Student: The target is a pimeloyl-ACP methyl ester carboxylesterase from Streptosporangiaceae, possibly just one domain, and the binder is a nanobody.

Target: MTMIESRGIAYDEAGRATGACADAVVLVHAGVADRRMWEHQFRTLAREHRVIRYDWRGHGESRDPGPEVCHHEDLLAVLDALHVRRAVLVGCSMGGGYGVEAALAAPGRVAGLALIGLPVRLVQPGTPV

Starting binder: DVQLQESGGGSVQAGGSLTLSCTASGLDLSHVSMGWYRQAPGKERELIATISRYGVTAYKDSVQGRFIITRDNTGDNTKSTVTLQMNRLKPEDTAVYYCNTLNYDYDTETWGQGTRVTVSS

Predicted starting complex, target first:
């Protein structure tokens, strides 16, 4: 487990270190979960891409936020801290909303969006959430 | 339009320390982030330490607690020096180390030429 200490954000990273301008894939979890919901996708995507998953504040191993927290600004700060110029964002439910907000606030930082709506959550064989 | 100069590589015994330096020169470096990569013989290049344009640092688990990245800009922001202090070096840290800059104003990335670090047991 690695931490972006200035914001209290826990993250994992895997895959190819091709440079700052190569697009990374960032996985943004649903409100009922943490970054562990992405375990299979994280391992699979890392075969071909630089992949980052993080716990947005108040979840998983990340610190609890103060009242001033802005989750899409935290997403953009993750890109900055990890030397990522631009990312494809894969977001589930509330995480998808933060991805959309990040794309609207900083369109040059988002290469693409994949949004997964959850009526409840994704059901994954072998990976509980 | 960033120019890079790297220095500080060399040979050291296990347990020793080295300091790498990377100086970026440009018109306005206030919106530049910098990272250190390394590539060991026969291995893929890996990103090991970063410092963002806002001074936020991140480290790969394998170097966390042993390596320290710091940054100092000239007052006019035309030079930025990033230092990687490498402590308690292990033979596994043997690699060519590369500095990389990301300039957000021009959406450009610049690579250093690389500096060799050898850690003998």
């Amino acid at each position: 487990m690695t931490m972006i200490e200035s914001r209290g954000i826990a993250y994992d990273e895997a895959g190819r270190a091709t440079g700052a301008c190569a697009d990374a894939v960032v996985l943004v979890h649903a409100g009922v979960a943490d970054r562990r919901m992405w375990e299979h996708q994280f391992r699979t995507l890392a075969r071909e891409h630089r992949v980052i998953r993080y716990d947005w504040r108040g979840h998983g191993e990340s610190r609890d936020p103060g009242p001033e927290v802005c989750h899409h600004e935290d997403l953009l700060a993750v890109l900055d801290a990890l030397h990522v110029r631009r990312a494809v964002l894969v977001g589930c439910s509330m995480g998808g909303g933060y991805g959309v907000e990040a794309a609207l606030a900083a369109p040059g930082r988002v290469a693409g969006l994949a949004l997964i709506g959850l009526p409840v959550r994704l059901v994954q064989p072998g990976t509980p959430v | 339009d960033v120019q890079l100069q790297e220095s500080g590589g060399g040979s050291v015994q296990a347990g020793g320390s080295l300091t790498l330096s990377c100086t970026a020169s440009g018109l306005d470096l206030s919106h530049v982030s910098m990272g250190w990569y390394r590539q060991a013989p026969g291995k893929e290049r890996e990103l090991i330490a970063t410092i963002s344009r806002y001074g936020v640092t991140a480290y790969k688990d394998s170097v966390q607690g042993r390596f320290i990245i710091t940054r100092d800009n000239t007052g006019d922001n035309t030079k930025s020096t990033v230092t990687l202090q490498m402590n308690r070096l292990k033979p596994e840290d043997t690699a060519v180390y590369y500095c990389n800059t990301l300039n957000y104003d021009y959406d450009t990335e610049t690579w250093g030429q690389g500096t060799r670090v050898t850690v003998s047991s």

How does the binder sit?

Tutor: Its Ser33, Thr50 and Asn100 surround target His83, while Arg53 and Asp107 form salt bridges with target Asp80 and Arg85, respectively. Numbering is sequential along each chain, and residues are the binder's unless marked as target. These binders have never been made or assayed; all structures and outcomes are computed.

Student: Gly35 grazes target His83, and Ala58 target Tyr11, Ala81 and Leu82. Does G35E/A58F outperform the start at binding?

Tutor: No, it is predicted to underperform badly, with no reliable pose. Either larger side chain may crowd the interface.

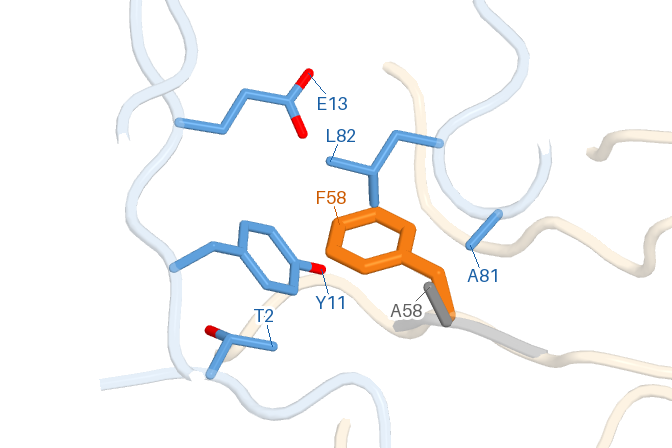
A58F overlaid on the parent pose near target Tyr11, Ala81 and Leu82, with the old side chain gray, the new orange and the target blue. Here and below, any dashes link polar atoms that lie close in one sampled model; some don't hold up in repeat predictions, and the text doesn't count them.

Student: Met34 brushes target His83, and Leu102 rests against target Ala20 and Arg85. Will M34A/L102R let the binder engage more strongly?

Tutor: No, far less strongly in the prediction, which finds no convincing placement. Target Arg85 may repel arginine, or losing methionine may loosen the nanobody's core.

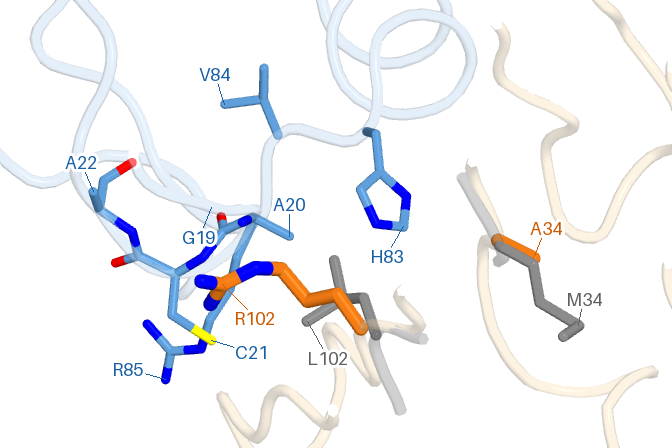
M34A/L102R overlaid on the parent pose near target Ala20, His83 and Arg85.

Student: Would L102E, replacing that leucine alone, bind weaker or stronger?

Tutor: Much weaker, the prediction suggests, with no dependable pose. Although target Arg85 is nearby, this spot seems to prefer nonpolar packing to an opposite charge.

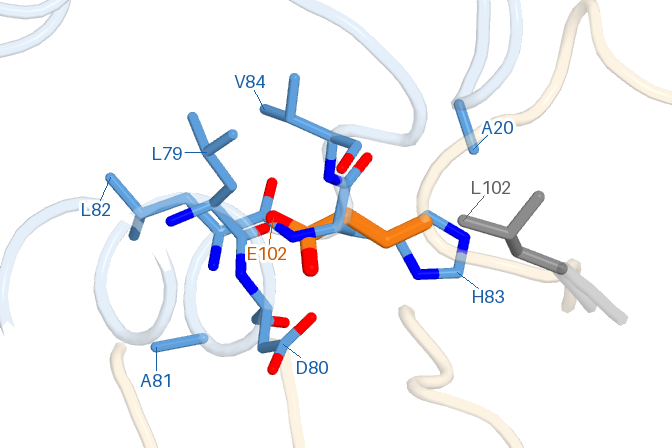
L102E overlaid on the parent pose near target Ala20 and His83.

Student: Ser30 has no lasting contact, and Ala58 only skims the target. What does S30R/A58V do to the strength of the complex?

Tutor: It is predicted to strengthen it, so this mutant becomes the parent sequence. Val58 nestles against target Ala81 and Leu82, while Arg30 finds no steady partner. Better hydrophobic filling is plausible, though neither mutation is tried alone.

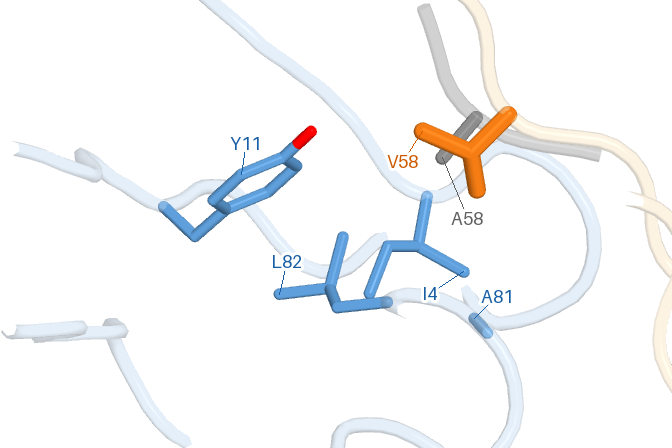
A58V beside target Ile4, Tyr11, Ala81 and Leu82.

Student: Ser33 hydrogen-bonds to target His83, which Met34 brushes. Is the interaction likely to be reinforced by S33P/M34Y?

Tutor: No, it is predicted to be severely undermined, and no clear pose emerges. Proline could distort the backbone, or tyrosine could strain the core.

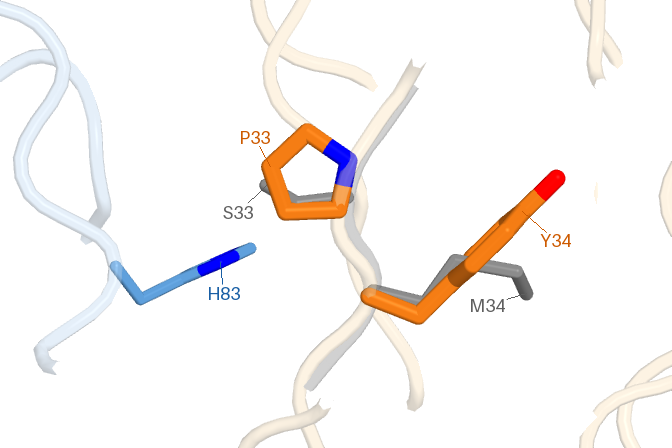
S33P/M34Y overlaid on the parent pose near target His83.

Student: Ser52 grazes target Asp80, which Arg53 salt-bridges despite the like charge of target Arg109 nearby. Is S52R/R53K a stronger or weaker binder than the parent sequence?

Tutor: Far weaker as modelled, with its placement uncertain. Position 52 may lack room, or lysine may miss arginine's pairing geometry.

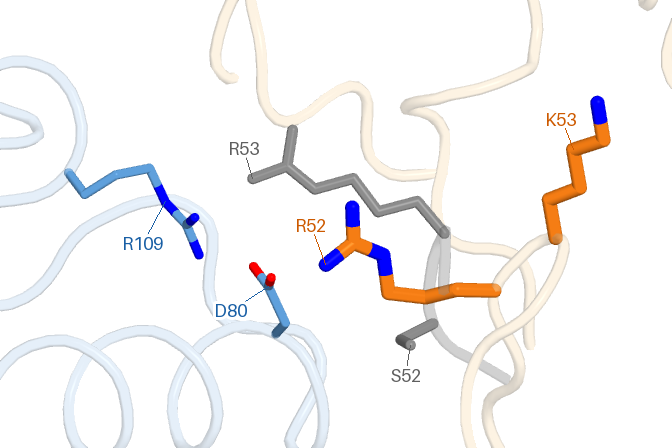
S52R/R53K overlaid on the parent pose near target Asp80 and Arg109.

Student: Does R53Y, changing only that bridging arginine, outperform the parent sequence?

Tutor: No, its predicted binding falls far short, without a trustworthy pose. The bridge to target Asp80 probably outweighs any repulsion from target Arg109.

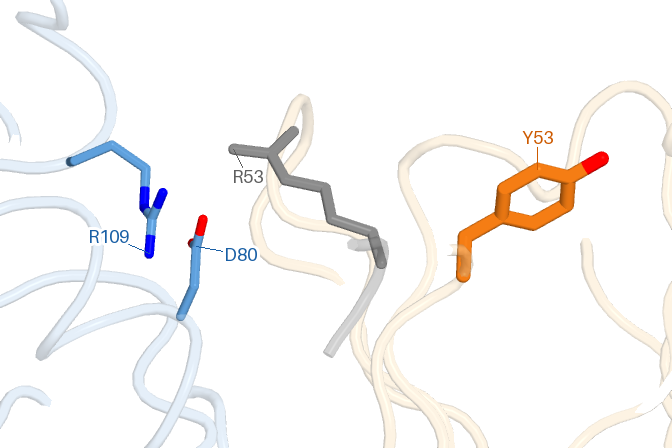
R53Y overlaid on the parent pose near target Asp80 and Arg109.

Student: Val56 leans on target Ser6, and Asp107 pairs with target Arg85. Will V56D/D107N let the binder engage more strongly?

Tutor: Yes, more strongly by prediction, and both mutations are kept. Asp56 hydrogen-bonds to target Ser6 and salt-bridges target Arg7, while Asn107 holds target Arg85 through hydrogen bonds. Leu47 and Leu102 now pack against target His83, which loses its bond to Ser33. The new charge pair may more than repay the lost one.

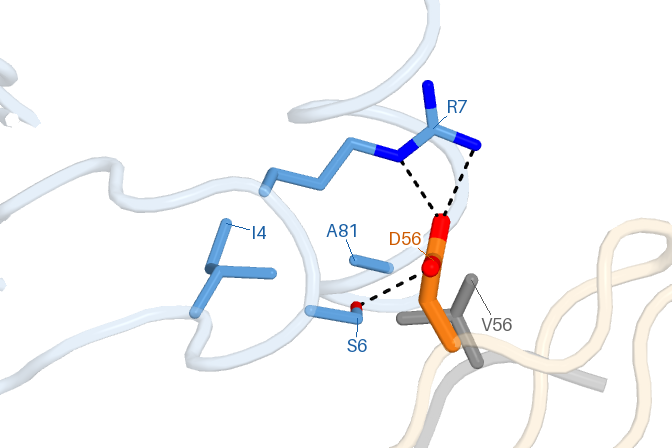
V56D beside target Ser6 and Arg7.

Student: Thr57 has no consistent target contact. Would T57I bind weaker or stronger?

Tutor: Stronger, the prediction suggests, so it joins the parent sequence. Ile57 only skims target Ser6, and the contacts do not explain the gain.

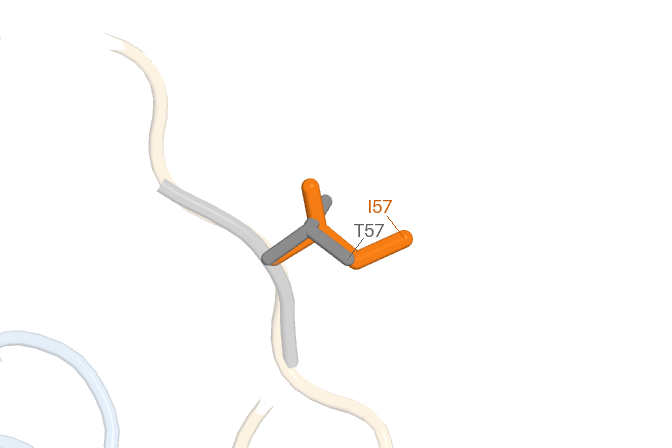
T57I, with no target residue close enough to draw.

Student: Gly35 still grazes target His83, and Arg53 still pairs with target Asp80. What does G35I/R53L do to the complex?

Tutor: It greatly weakens the modelled complex, leaving no settled pose. Leucine cannot form the salt bridge, and isoleucine may add crowding.

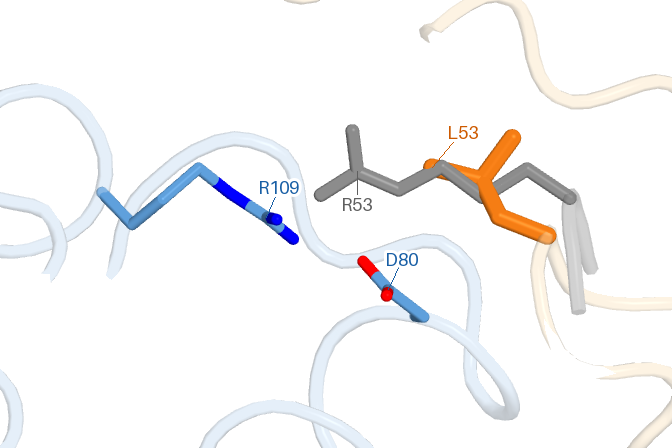
R53L beside target Asp80 and Arg109.

Student: Thr50 hydrogen-bonds to the backbone of target Ala81 and lies against target His83. Is T50L likely to reinforce the interaction?

Tutor: No, a large loss is predicted, with no credible placement. Leucine lacks the bonding hydroxyl and is probably too bulky here.

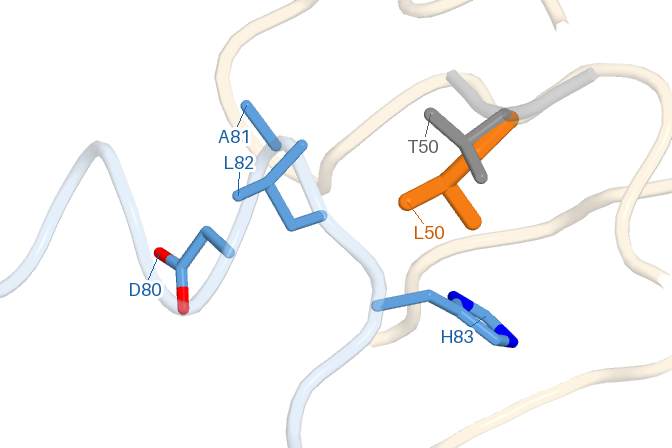
T50L overlaid on the parent pose near target Ala81 and His83.

Student: Val58 now contacts target Ile4, Ala81 and Leu82, and Tyr104 lies against target Asp80 and Arg109. Is V58P/Y104P a stronger or weaker binder?

Tutor: Much weaker, as computed. Pro58 hardly reaches target Ala81, and Pro104 retains only target Arg109. Lost packing or backbone strain at either site could be responsible.

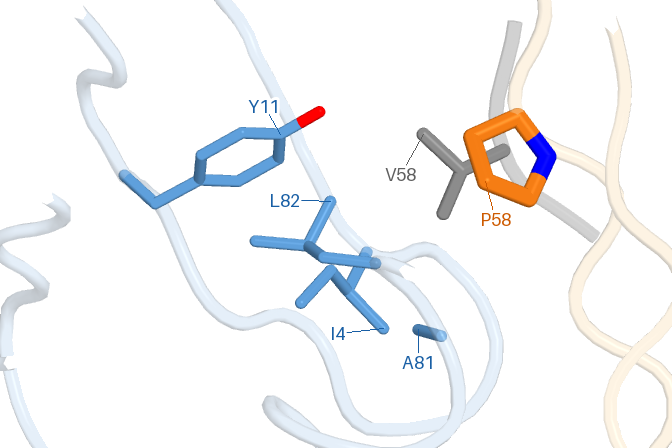
V58P beside target Ile4, Ala81 and Leu82.

Student: Ser52 sits against target Asp80, and Leu102 against target Ala20, His83 and Arg85. Does S52R/L102T outperform the parent sequence?

Tutor: No, it is expected to bind far worse, and its pose is unresolved. Arginine may not fit, and threonine offers less nonpolar surface than leucine.

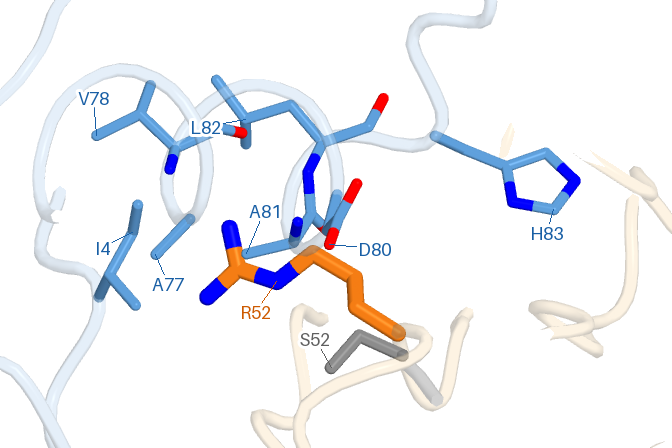
S52R overlaid on the parent pose near target Asp80 and Ala81.

Student: Asp105 has no stable partner, and Asn107 now merely rests against target Arg85. Will D105R/N107D let the binder engage more strongly?

Tutor: Yes, stronger engagement is predicted, and both carry forward. Asp107 restores the salt bridge to target Arg85, and Leu47 gains a backbone hydrogen bond with target Ala17. Arg105 makes no steady contact, so the bridge is a plausible cause, though it is not isolated.

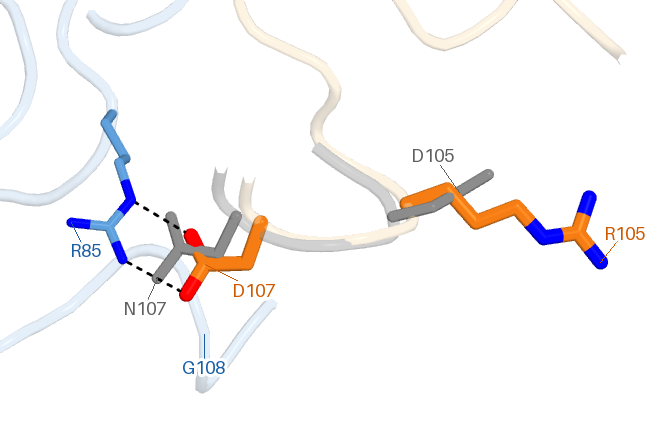
D105R/N107D with target Arg85 and Gly108.

Student: Tyr54 leans on target Asp80, and Asp56 bonds with target Ser6 and Arg7. Would Y54R/D56W bind weaker or stronger?

Tutor: Far weaker, by prediction. Trp56 spreads over target Ser6, Arg7, Ala77 and Asp80, but the salt bridge is gone and Arg54 sits near target Arg7. Extra packing apparently cannot offset trading attraction for repulsion.

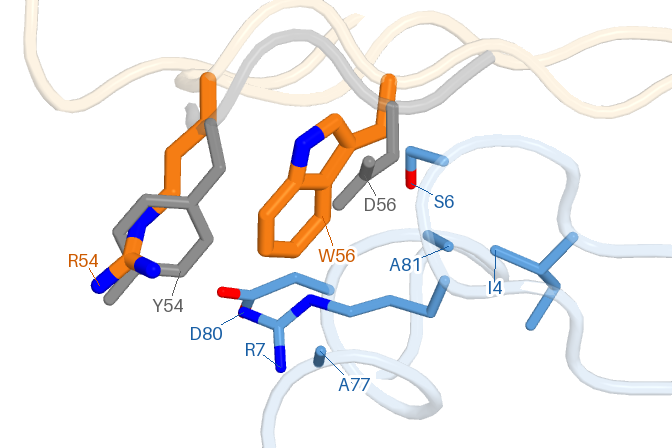
Y54R/D56W beside target Ser6, Arg7, Ala77 and Asp80.

Student: Ser52 still meets target Asp80, and Leu102 target Ala20, His83 and Arg85. What does S52K/L102Y do to the complex?

Tutor: It sharply weakens predicted binding, and no firm pose results. Either replacement may be too large for its space.

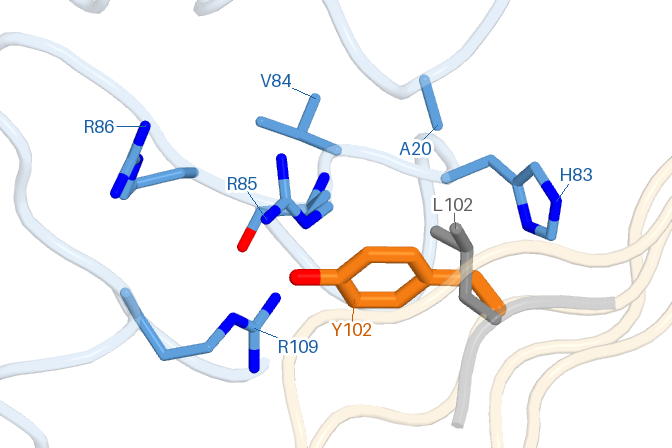
L102Y overlaid on the parent pose near target Ala20, His83 and Arg85.

Student: Ser33 now only brushes target Asp80 and His83, while Thr50 holds target Ala81 and His83. Is S33P/T50S likely to reinforce the interaction?

Tutor: No, the modelled interaction is badly undermined. Pro33 packs against target Asp80, and Ser50 keeps the bond to target Ala81 but loses target His83. Tyr37 and Glu44 also lose contacts. The missing methyl group or the proline may shift the binder.

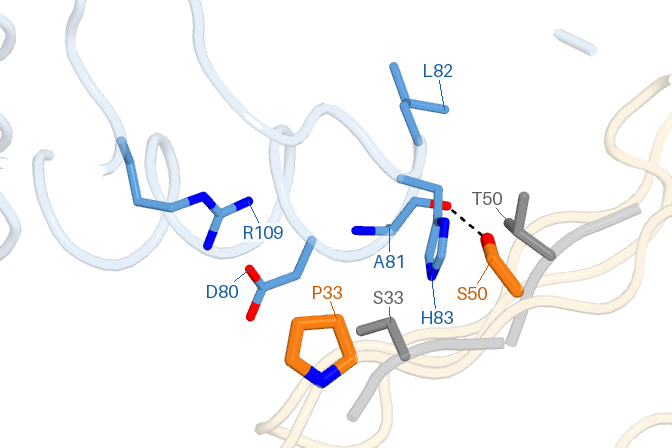
S33P/T50S beside target Asp80, Ala81 and His83.

Student: Arg53 bridges to target Asp80, and Leu102 covers target Ala20, His83 and Arg85. Is R53I/L102D a stronger or weaker binder?

Tutor: Far weaker in the prediction, with no reliable placement. Losing both a salt bridge and nonpolar packing is the likely reason, in line with R53Y and L102E.

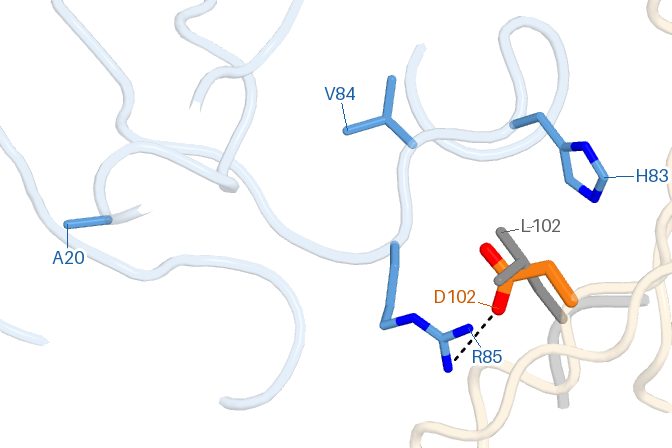
L102D beside target Ala20, His83 and Arg85.

Student: Which design comes out best?

Tutor: The one carrying S30R/V56D/T57I/A58V/D105R, with Asp107 restored. It is predicted to bind far better than the start, with a confidently modelled interface.

Final binder: DVQLQESGGGSVQAGGSLTLSCTASGLDLRHVSMGWYRQAPGKERELIATISRYGDIVYKDSVQGRFIITRDNTGDNTKSTVTLQMNRLKPEDTAVYYCNTLNYRYDTETWGQGTRVTVSS

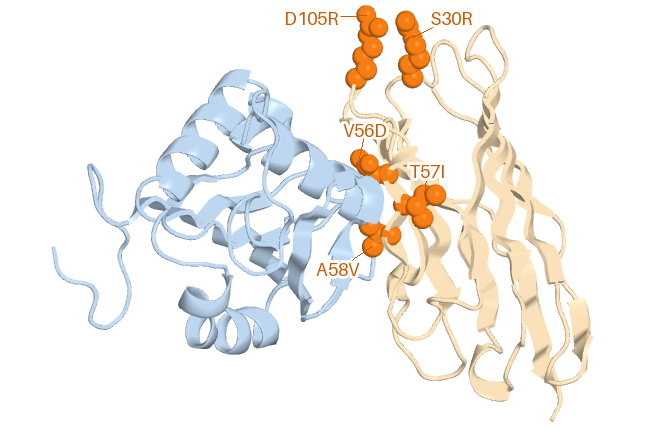
The final complex, with the target pale blue, the binder pale orange and side chains that differ from the start as orange spheres.

Student: What does this target want from a binder?

Tutor: The predictions favor matched charges: Arg53 for target Asp80, and aspartates at 56 and 107 for target Arg7 and Arg85. They favor moderately sized aliphatic side chains, with Val58 against target Ile4, Ala81 and Leu82, and Leu102 against target Ala20, His83 and Arg85. Thr50 supplies both a hydroxyl and compact packing, and Ile57 helps for unclear reasons.

They disfavor removing Arg53, putting a charge at 102 or placing leucine at 50. Bulk at 35 or 52 and proline at 33, 58 or 104 also look unfavorable, though that evidence comes only from paired mutations.